# Substitutions in a minibinder against a Flavobacteriaceae sorting domain protein

The starting design was an 82-residue minibinder of two helices joined by a loop. It lay along the N-terminal helix of its target, a secretion system C-terminal sorting domain-containing protein from Flavobacteriaceae, and extended onto the target's strands.

Target sequence: MKKNYFYTLILLFIFSISIQAQDSRVVVNKSQDPVIEGLSVYPNPNNTGKVFITSKSNLEKKVEIFDVLGKKVVDVTLYTKELNISNLNPGVYIIKVKEGEASATRKLIIN

Starting design: DNETEIILKLLIISLIIAIYLTVKKVKKLKKKLKKLLNDPPDDDEEDAEEIPATVKDLKTTIILGTINIILQIYLIIAIKND

Predicted starting complex, target first:
């Protein structure tokens, strides 16, 4: 009985250390997808309620916007460059863009 | 007895350390996240991907740290009642 408490103590102490050692991968590298050449997301910061997403190839783009907690707030396919974001509250968002096989991720600040 | 008393003292020390380390890591991650959110926008994809990773680390640390602390308190109570 007391030996079980001792083993439990050791396991909980190791668990405490493991929580400290955790590190979600720091993404210093890029995604494995090809880069979208000439990608531009503007204006950023955005106070107009419209964001323009352009690239060199100017193909249709699948656009997803997430809040900082990871909730998807926009999911559209753009055939033009203009995306209406006037319904989003001010804050920091993450834009993910896919164009053909290529993809990119950008920080969007909405004022 | 003497062995039970030693184990209880070690558990209390372990609890204090677990609380300290969890709070310290939460404060460090909150500071990092605040910095990432307040930095000016740029075309650097690295910052855009680090924000979700830091939020995940913060959530994981809070959840697992809280569970760990509750389990250590439960063990202390169980030993005292035994």
């Amino acid at each position: 009985m007391k030996k079980n408490y001792f083993y439990t103590l050791i396991l909980l102490f190791i668990f405490s250390i493991s929580i400290q050692a955790q590190d979600s991968r720091v993404v210093v590298n890029k995604s494995q997808d090809p880069v979208i050449e000439g990608l531009s997301v503007y204006p950023n910061p955005n106070n107009t309620g419209k964001v323009f997403i352009t690239s060199k190839s100017n193909l249709e783009k699948k656009v997803e916007i997430f809040d900082v907690l990871g909730k998807k707030v926009v999911d559209v396919t753009l055939y033009t460059k203009e995306l209406n974001i006037s319904n989003l509250n001010p804050g920091v968002y993450i834009i993910k863009v896919k164009e053909g096989e290529a993809s990119a991720t950008r920080k969007l600040i909405i004022n | 007895d003497n062995e039970t008393e030693i184990i209880l003292k070690l558990l209390i020390i372990s609890l204090i350390i677990a609380i300290y380390l969890t709070v310290k890591k939460v404060k460090k991650l909150k500071k990092k996240l605040k910095k990432l959110l307040n930095d000016p926008p740029d075309d650097d994809e690295e910052d855009a991907e680090e924000i979700p990773a830091t939020v995940k680390d913060l959530k994981t640390t809070i959840i697992l740290g809280t569970i760990n602390i509750i389990l250590q308190i439960y063990l202390i109570i169980a030993i005292k009642n035994d």

The binder's second helix supplied most of the interface. Its Ala48, Ile51 and Pro52 rested on the target's strands, while its Leu64, Leu71, Leu75 and Ile79 followed the largely hydrophobic target helix. The first binder helix also met that helix, and the connecting loop lay beside target Lys107 and Ile109.

All structures and outcomes described here came from computation, and none was measured experimentally. Each mutant was built on and compared with the parent, meaning the best design at that point.

## 1. Asp57Glu

Asp57Glu was predicted to be tolerated but brought no gain, so the parent was kept. Asp57 had hydrogen-bonded to target Gln22 and Ser24 while lying near the like charge of Asp23. The longer glutamate lay against these residues, avoided the close approach of charges and kept the Ser24 bonds, but lost the backbone bond to Gln22. These changes may have offset each other.

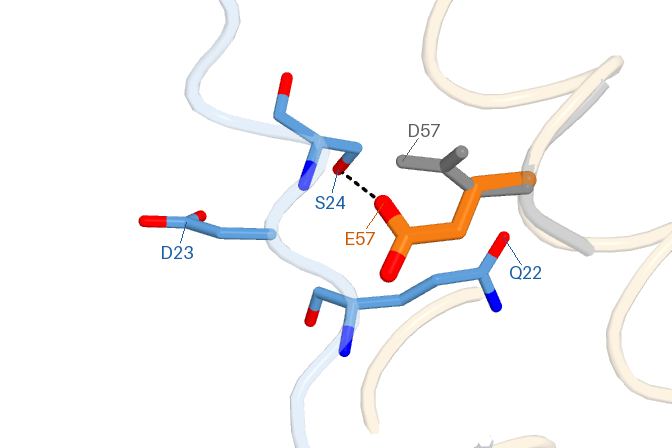
Asp57Glu is shown with the old side chain in gray, the new one in orange, and target Gln22, Asp23 and Ser24 in blue. Each close-up shows one of several predicted models, with close polar atoms joined by dashes; the discussion ignores those that don't recur across predictions.

## 2. Ile51Trp

The Ile51Trp mutant ranked worse and was set aside. Ile51 had nestled against target Val68, Ile94 and Lys107, whereas the tryptophan could not be placed reliably. Its indole ring was probably too large for a site that accommodated a compact, branched side chain.

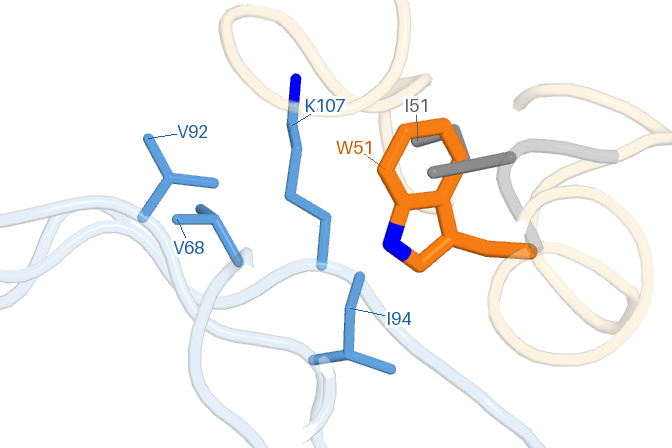
Ile51Trp is shown with target Val68, Val92, Ile94 and Lys107.

## 3. Leu64Glu and Ala78Lys

Together, Leu64Glu and Ala78Lys ranked level with the parent and were not retained. Leu64 had covered target Phe15 and Ile19, and Ala78 had grazed Tyr5, but neither charged replacement held a stable contact. Hydrogen bonds from binder Leu21 and Lys25 to target Gln20 also disappeared. The contacts do not explain why these losses cost so little.

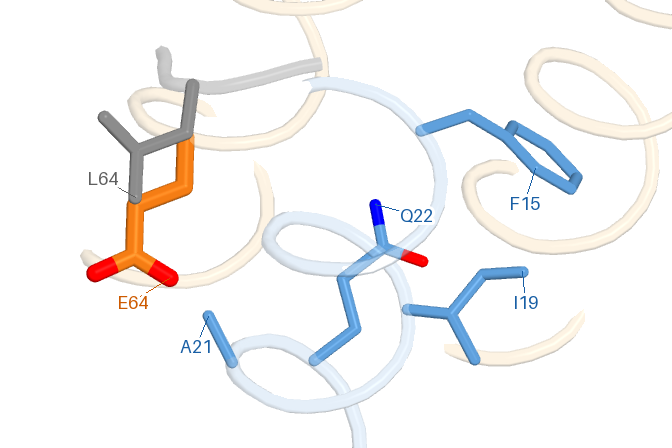
Leu64Glu is shown beside target Phe15, Ile19, Ala21 and Gln22.

## 4. Asp1Gln and Thr60Leu

Combining Asp1Gln with Thr60Leu made little difference to the prediction, and the parent stood. Gln1 gave up the salt bridge to target Lys2, and Leu60 only brushed target Gln22, on which the threonine had rested. An ion pair at a flexible chain end often contributes little, which may have been the case here.

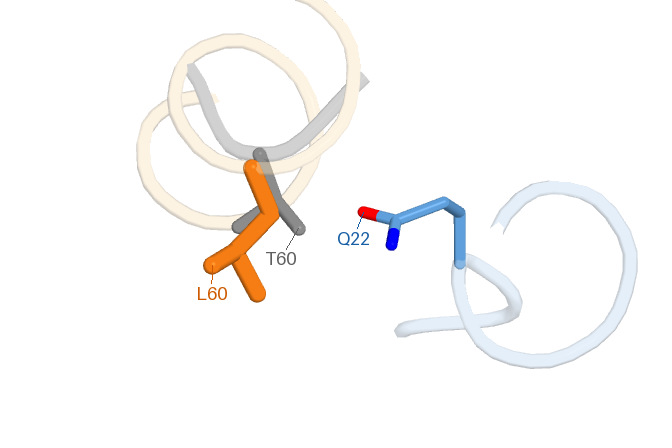
Thr60Leu is shown next to target Gln22.

## 5. Leu11Phe and Leu36Val

Leu11Phe with Leu36Val was predicted to be neutral and was not carried forward. Phe11 kept the contact with target Leu9 and added Tyr5, while binder Ile7 and Leu10 gained contacts with target Lys2 and Leu9, respectively. Binder Leu75 lost Tyr5, however, suggesting that packing was mostly redistributed. Val36 preserved the hydrogen bond to target Lys107, which came from the binder's backbone.

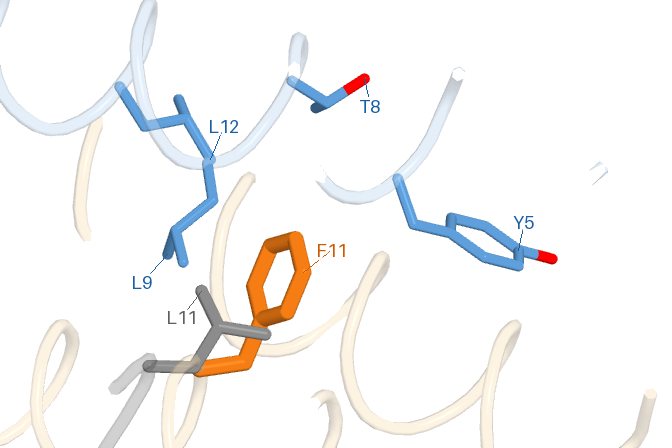
Leu11Phe is shown with target Tyr5, Thr8, Leu9 and Leu12.

## 6. Gln72His

Gln72His came out far ahead in the prediction, and this mutant became the parent. Histidine lay against target Leu12, as glutamine had, and new contacts appeared between binder Leu10 and target Leu9 and between binder Ile17 and target Phe13. The flat imidazole ring may have suited the leucine surface better than a flexible amide, helping the helices settle together. The contacts at position 72 alone do not account for so large a gain.

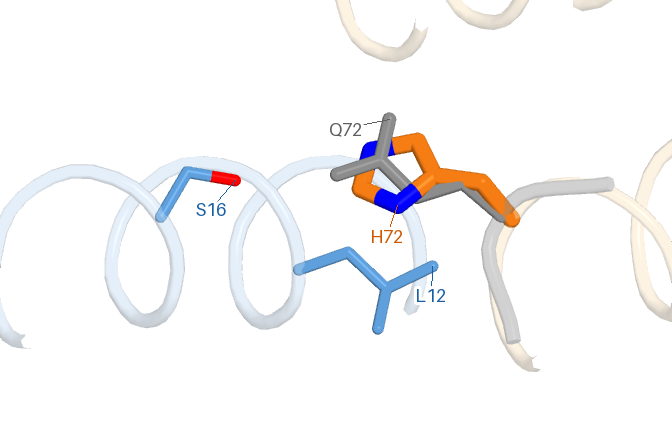
Gln72His is shown beside target Leu12 and Ser16.

## 7. Ile7Leu

Ile7Leu ranked about the same as the parent, which remained in place. Isoleucine had only skimmed target Lys2, Tyr5 and Leu9, whereas leucine settled against Tyr5 and Phe6. Leucine branches farther from the backbone, which may have helped it reach those rings, but the closer fit gave no clear advantage.

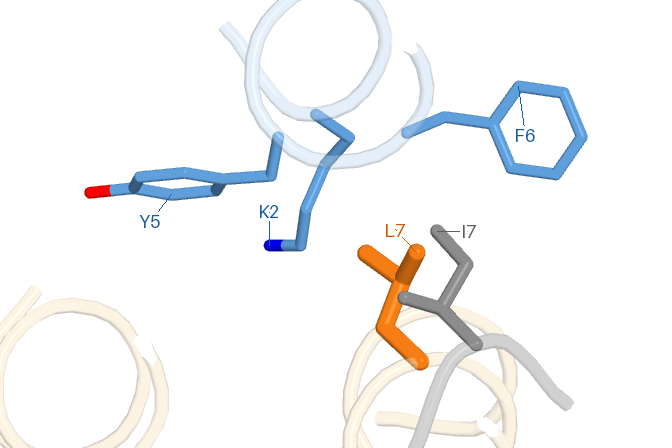
Ile7Leu is shown with target Lys2, Tyr5 and Phe6.

## 8. Ile7Leu and Pro52Glu

Ile7Leu paired with Pro52Glu was predicted to strengthen binding, and both substitutions were carried forward. Leu7 again met target Tyr5 and Phe6. Glu52 retained proline's contact with target Ile94 and added a salt bridge to Lys96. Nearby, binder Asp47 gained a salt bridge to target Lys107 and Asp43 lost one to Arg106, while binder Glu49 and Ile51 lost contact with target Thr105 and Val68, respectively.

Because Ile7Leu alone had been neutral, the gain probably came from Glu52 or from the combination. Glutamate can lay its methylene groups on isoleucine while reaching a lysine, and it restores the backbone NH that proline lacks in a helix.

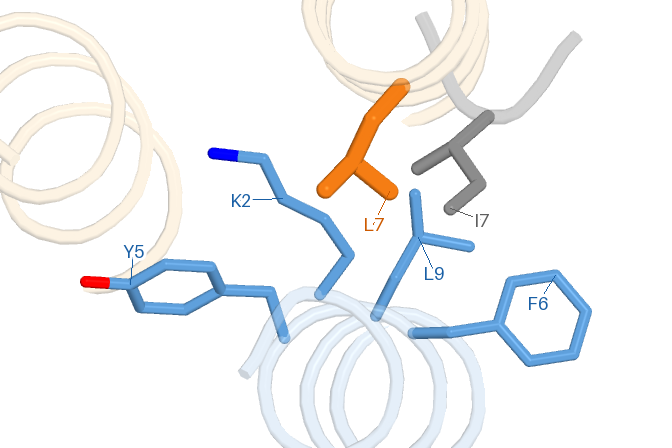
Ile7Leu is shown among target Lys2, Tyr5, Phe6 and Leu9.

## 9. Ile51Gly

Ile51Gly was predicted to be severely damaging and was discarded. Isoleucine had leaned on target Ile94 and Lys107, and the glycine had no well-defined placement. Removing the side chain probably left a hydrophobic gap and loosened the helix. Taken with the tryptophan mutant, this suggested that the site needed a nonpolar residue of intermediate size.

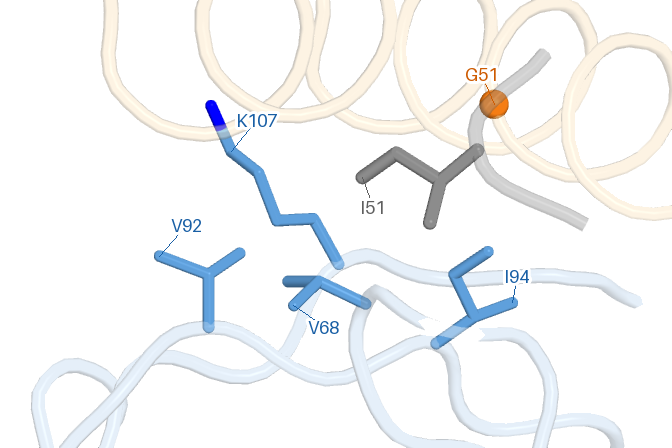
Ile51Gly is shown with target Val68, Val92, Ile94 and Lys107.

## 10. Lys25Ser and Pro41Asp

The mutant carrying Lys25Ser and Pro41Asp was inferior by the score and was dropped. Lys25 had donated hydrogen bonds to the target backbone at Ile19, Gln20 and Gln22, which the short serine could scarcely reach. Pro41 had fitted against target Asn44, Pro45 and Ile109, where aspartate made no lasting contact. Backbone hydrogen bonds from binder Leu21 and Leu36 were also lost, as was the salt bridge from Glu50 to target Arg25. Either substitution could have been responsible.

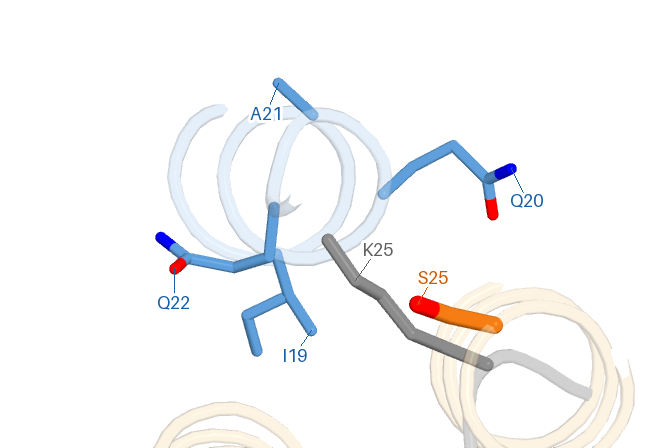
Lys25Ser is shown beside target Ile19, Gln20, Ala21 and Gln22.

## 11. Leu21Thr

Leu21Thr came out behind in the prediction, so leucine stayed. Threonine still touched target Gln20 but lacked leucine's backbone hydrogen bond to it. Binder Ile17 also lost target Phe13, and Ala53 lost its bond to target Ser24. As a β-branched residue less suited to helices, threonine may have shifted the way the binder sat.

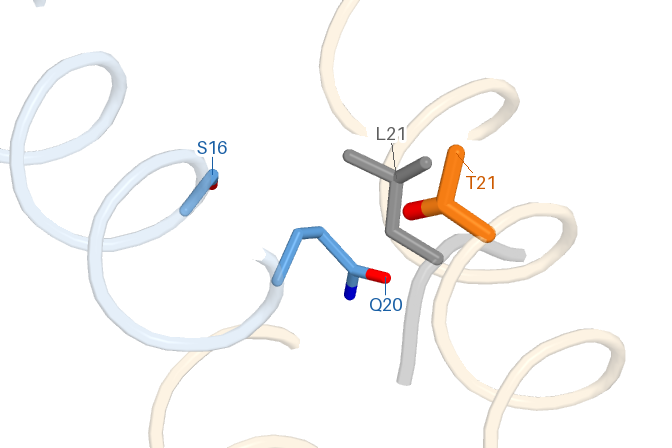
Leu21Thr is shown with target Ser16 and Gln20.

## 12. Leu36Gln and Pro41Met

Leu36Gln together with Pro41Met was predicted to weaken binding, and neither was kept. Position 36 lost its backbone hydrogen bond to target Lys107. Met41 reached target Ile109 but no longer Asn44 or Pro45, and binder Glu45 lost its bond to the backbone of target Thr105. Proline's rigid ring may have held the loop in register, although its role could not be separated from that of Leu36.

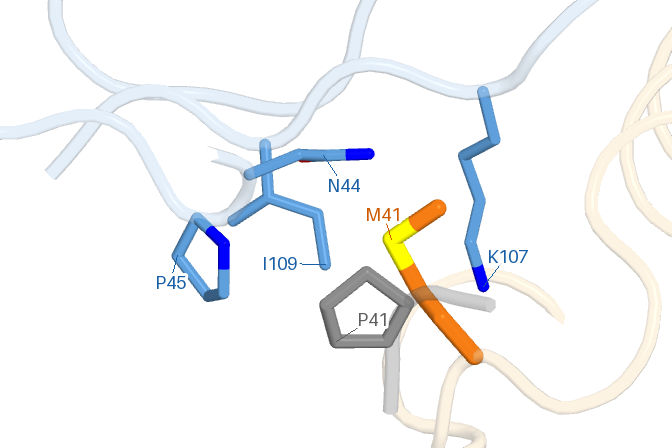
Pro41Met is shown with target Asn44, Pro45, Lys107 and Ile109.

## 13. Asp39Ala

Asp39Ala left the ranking essentially unchanged and was not adopted. This loop residue bonded to target Lys107 through its backbone, and alanine did so just as aspartate had. The carboxylate therefore appeared dispensable.

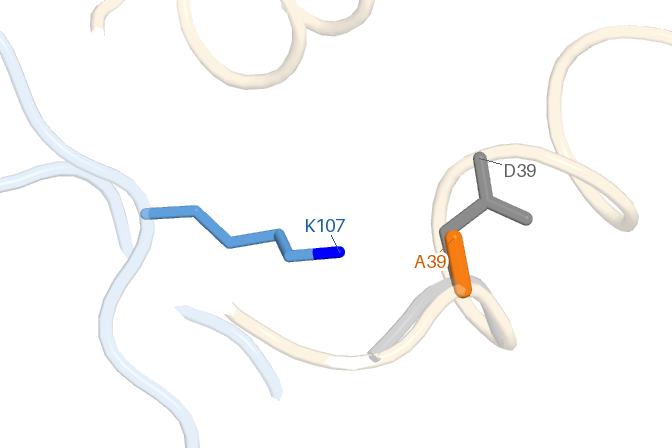
Asp39Ala is shown next to target Lys107.

## 14. Glu45Leu and Lys59Arg

With Glu45Leu and Lys59Arg, the design ranked worse, and the parent was retained. Glu45 had lain across target Ala104 and Thr105, bonded to the Thr105 backbone and formed a salt bridge with Arg106. Leucine, with no polar group on its side chain, made only glancing contact. Arg59 kept lysine's hydrogen bond to the backbone of target Leu69 but lost the packing there. Position 45 seemed the likelier cause, though it was not tested alone.

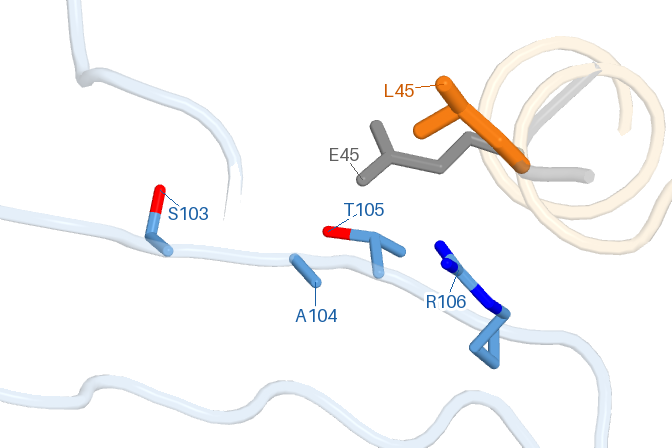
Glu45Leu is shown beside target Ser103, Ala104, Thr105 and Arg106.

## 15. Ile17Pro

Ile17Pro was predicted to be damaging and went no further. Isoleucine had supplied a hydrophobic partner for target Phe13, whereas proline had no persistent contact with the target. Proline also interrupts helical hydrogen bonding, so it may have distorted the middle of the first helix.

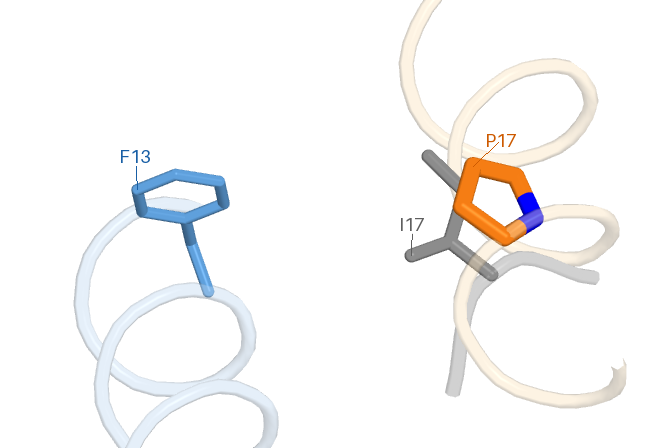
Ile17Pro is shown with target Phe13.

## 16. His72Tyr and Leu75Trp

The pairing of His72Tyr and Leu75Trp fell behind the parent in the prediction and was rejected. Both residues kept their predecessors' target partners, Leu12 for Tyr72 and Tyr5 and Thr8 for Trp75. Among the changes elsewhere, binder Leu7 exchanged target Phe6 for Leu9, and Ile17 lost target Phe13. One or both larger rings may have crowded the target helix and altered its fit against the first binder helix.

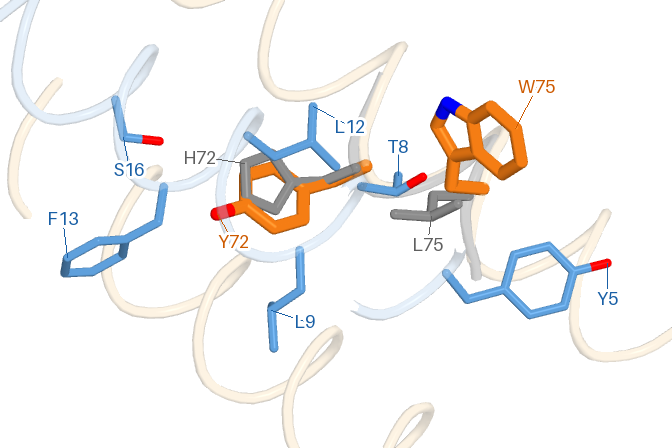
Leu75Trp and His72Tyr are shown with target Tyr5, Thr8, Leu9, Leu12, Phe13 and Ser16.

## 17. Asp47Gln

Asp47Gln was predicted to be tolerated, without displacing the parent. The salt bridge to target Lys107 gave way to a hydrogen bond and packing against the same lysine. Binder Leu37 gained a backbone bond to Lys107, and Glu46 gained a salt bridge to target Arg25. The new interactions apparently about balanced the lost ion pair.

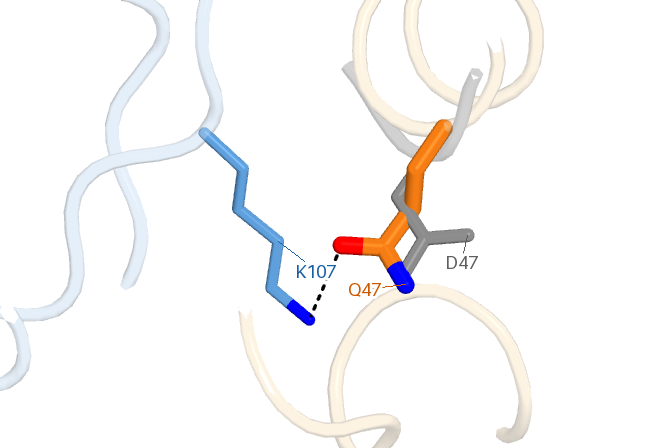
Asp47Gln is shown beside target Lys107.

## 18. Pro41Ile and Val55Asp

Pro41Ile combined with Val55Asp ranked far worse and was discarded. Ile41 kept target Asn44 and Ile109 but lost Pro45. Val55 had sat against target Val68 and Leu69, which aspartate hardly reached. Placing a charge beside this hydrophobic patch was plausibly costly, but every mutant lacking Pro41 had ranked worse, so the penalty could not be assigned to Asp55 alone.

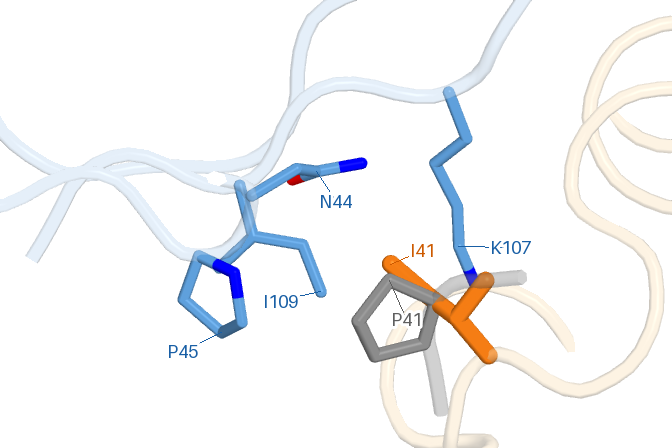
Pro41Ile is shown with target Asn44, Pro45, Lys107 and Ile109.

## 19. Leu11Ser and Asp47Gln

Leu11Ser with Asp47Gln was superior by the score, and both were retained. Gln47 again replaced the salt bridge to target Lys107 with a hydrogen bond and packing, and binder Leu37 again bonded to that lysine. Ser11 largely withdrew from target Leu9, while binder Leu75 gained target Leu9 and Leu12, and binder Leu7 lost target Tyr5.

Since Asp47Gln alone had been neutral, the gain pointed to Ser11 or to the combination. A small residue at position 11 may have left Leu75 more room, consistent with Leu75 having lost a contact in the mutant with the bulky Phe11.

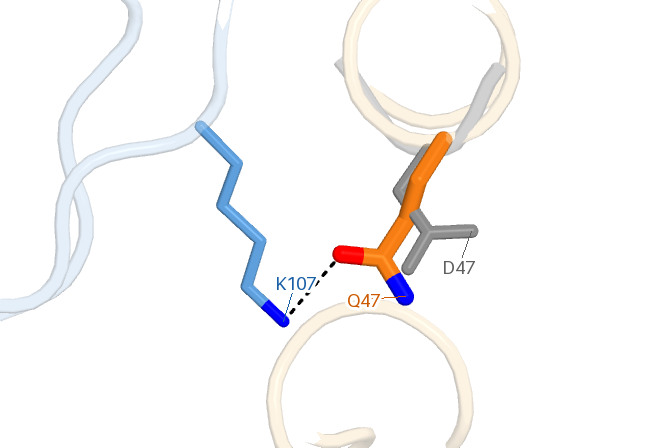
Asp47Gln is shown with target Lys107.

## The final design and the target's preferences

Mutant 19 was the best design overall and ranked far better than the start. It carried Ile7Leu, Leu11Ser, Asp47Gln, Pro52Glu and Gln72His, and its interface was predicted with confidence.

Final design: DNETEILLKLSIISLIIAIYLTVKKVKKLKKKLKKLLNDPPDDDEEQAEEIEATVKDLKTTIILGTINIILHIYLIIAIKND

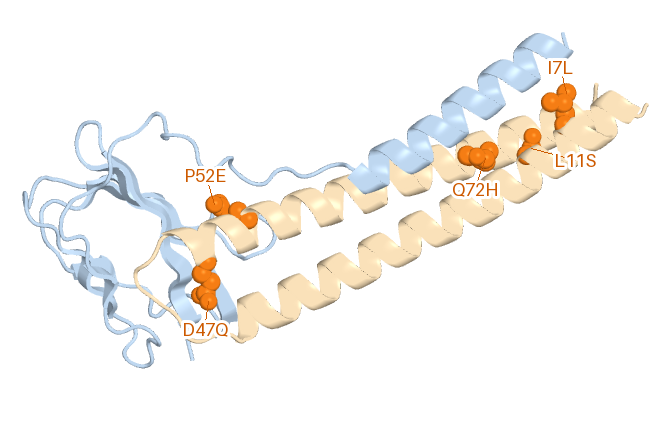
The final complex is shown with the target in pale blue, the binder in pale orange, and the side chains that differ from the start as orange spheres.

Along the target helix, the predictions favored a mostly aliphatic binder surface, including Leu7, Ile17, Leu21 and Leu75, with histidine at position 72 against target Leu12. A small serine at position 11 was favored in company with Gln47. At the end of the target helix, the long donor side chain of binder Lys25 reached the target backbone.

On the target's strands and neighboring loops, the predictions favored a medium-sized hydrophobic residue at binder position 51, flanked by polar partners for basic residues: Glu45 for target Arg106, Glu52 for target Lys96, and glutamine or aspartate at position 47 for target Lys107. They also favored keeping binder Pro41 and a nonpolar Val55, although the evidence for these, as for Lys25, Glu45, Glu52 and Leu75, came only from paired substitutions.

Binder positions 1, 39, 57, 60, 64 and 78 tolerated the replacements tried. The predictions disfavored glycine or tryptophan at position 51, proline at 17 and threonine at 21. With less certainty, they also disfavored larger rings at 72 and 75, loss of the acid at 45, and a negative charge facing target Val68 and Leu69.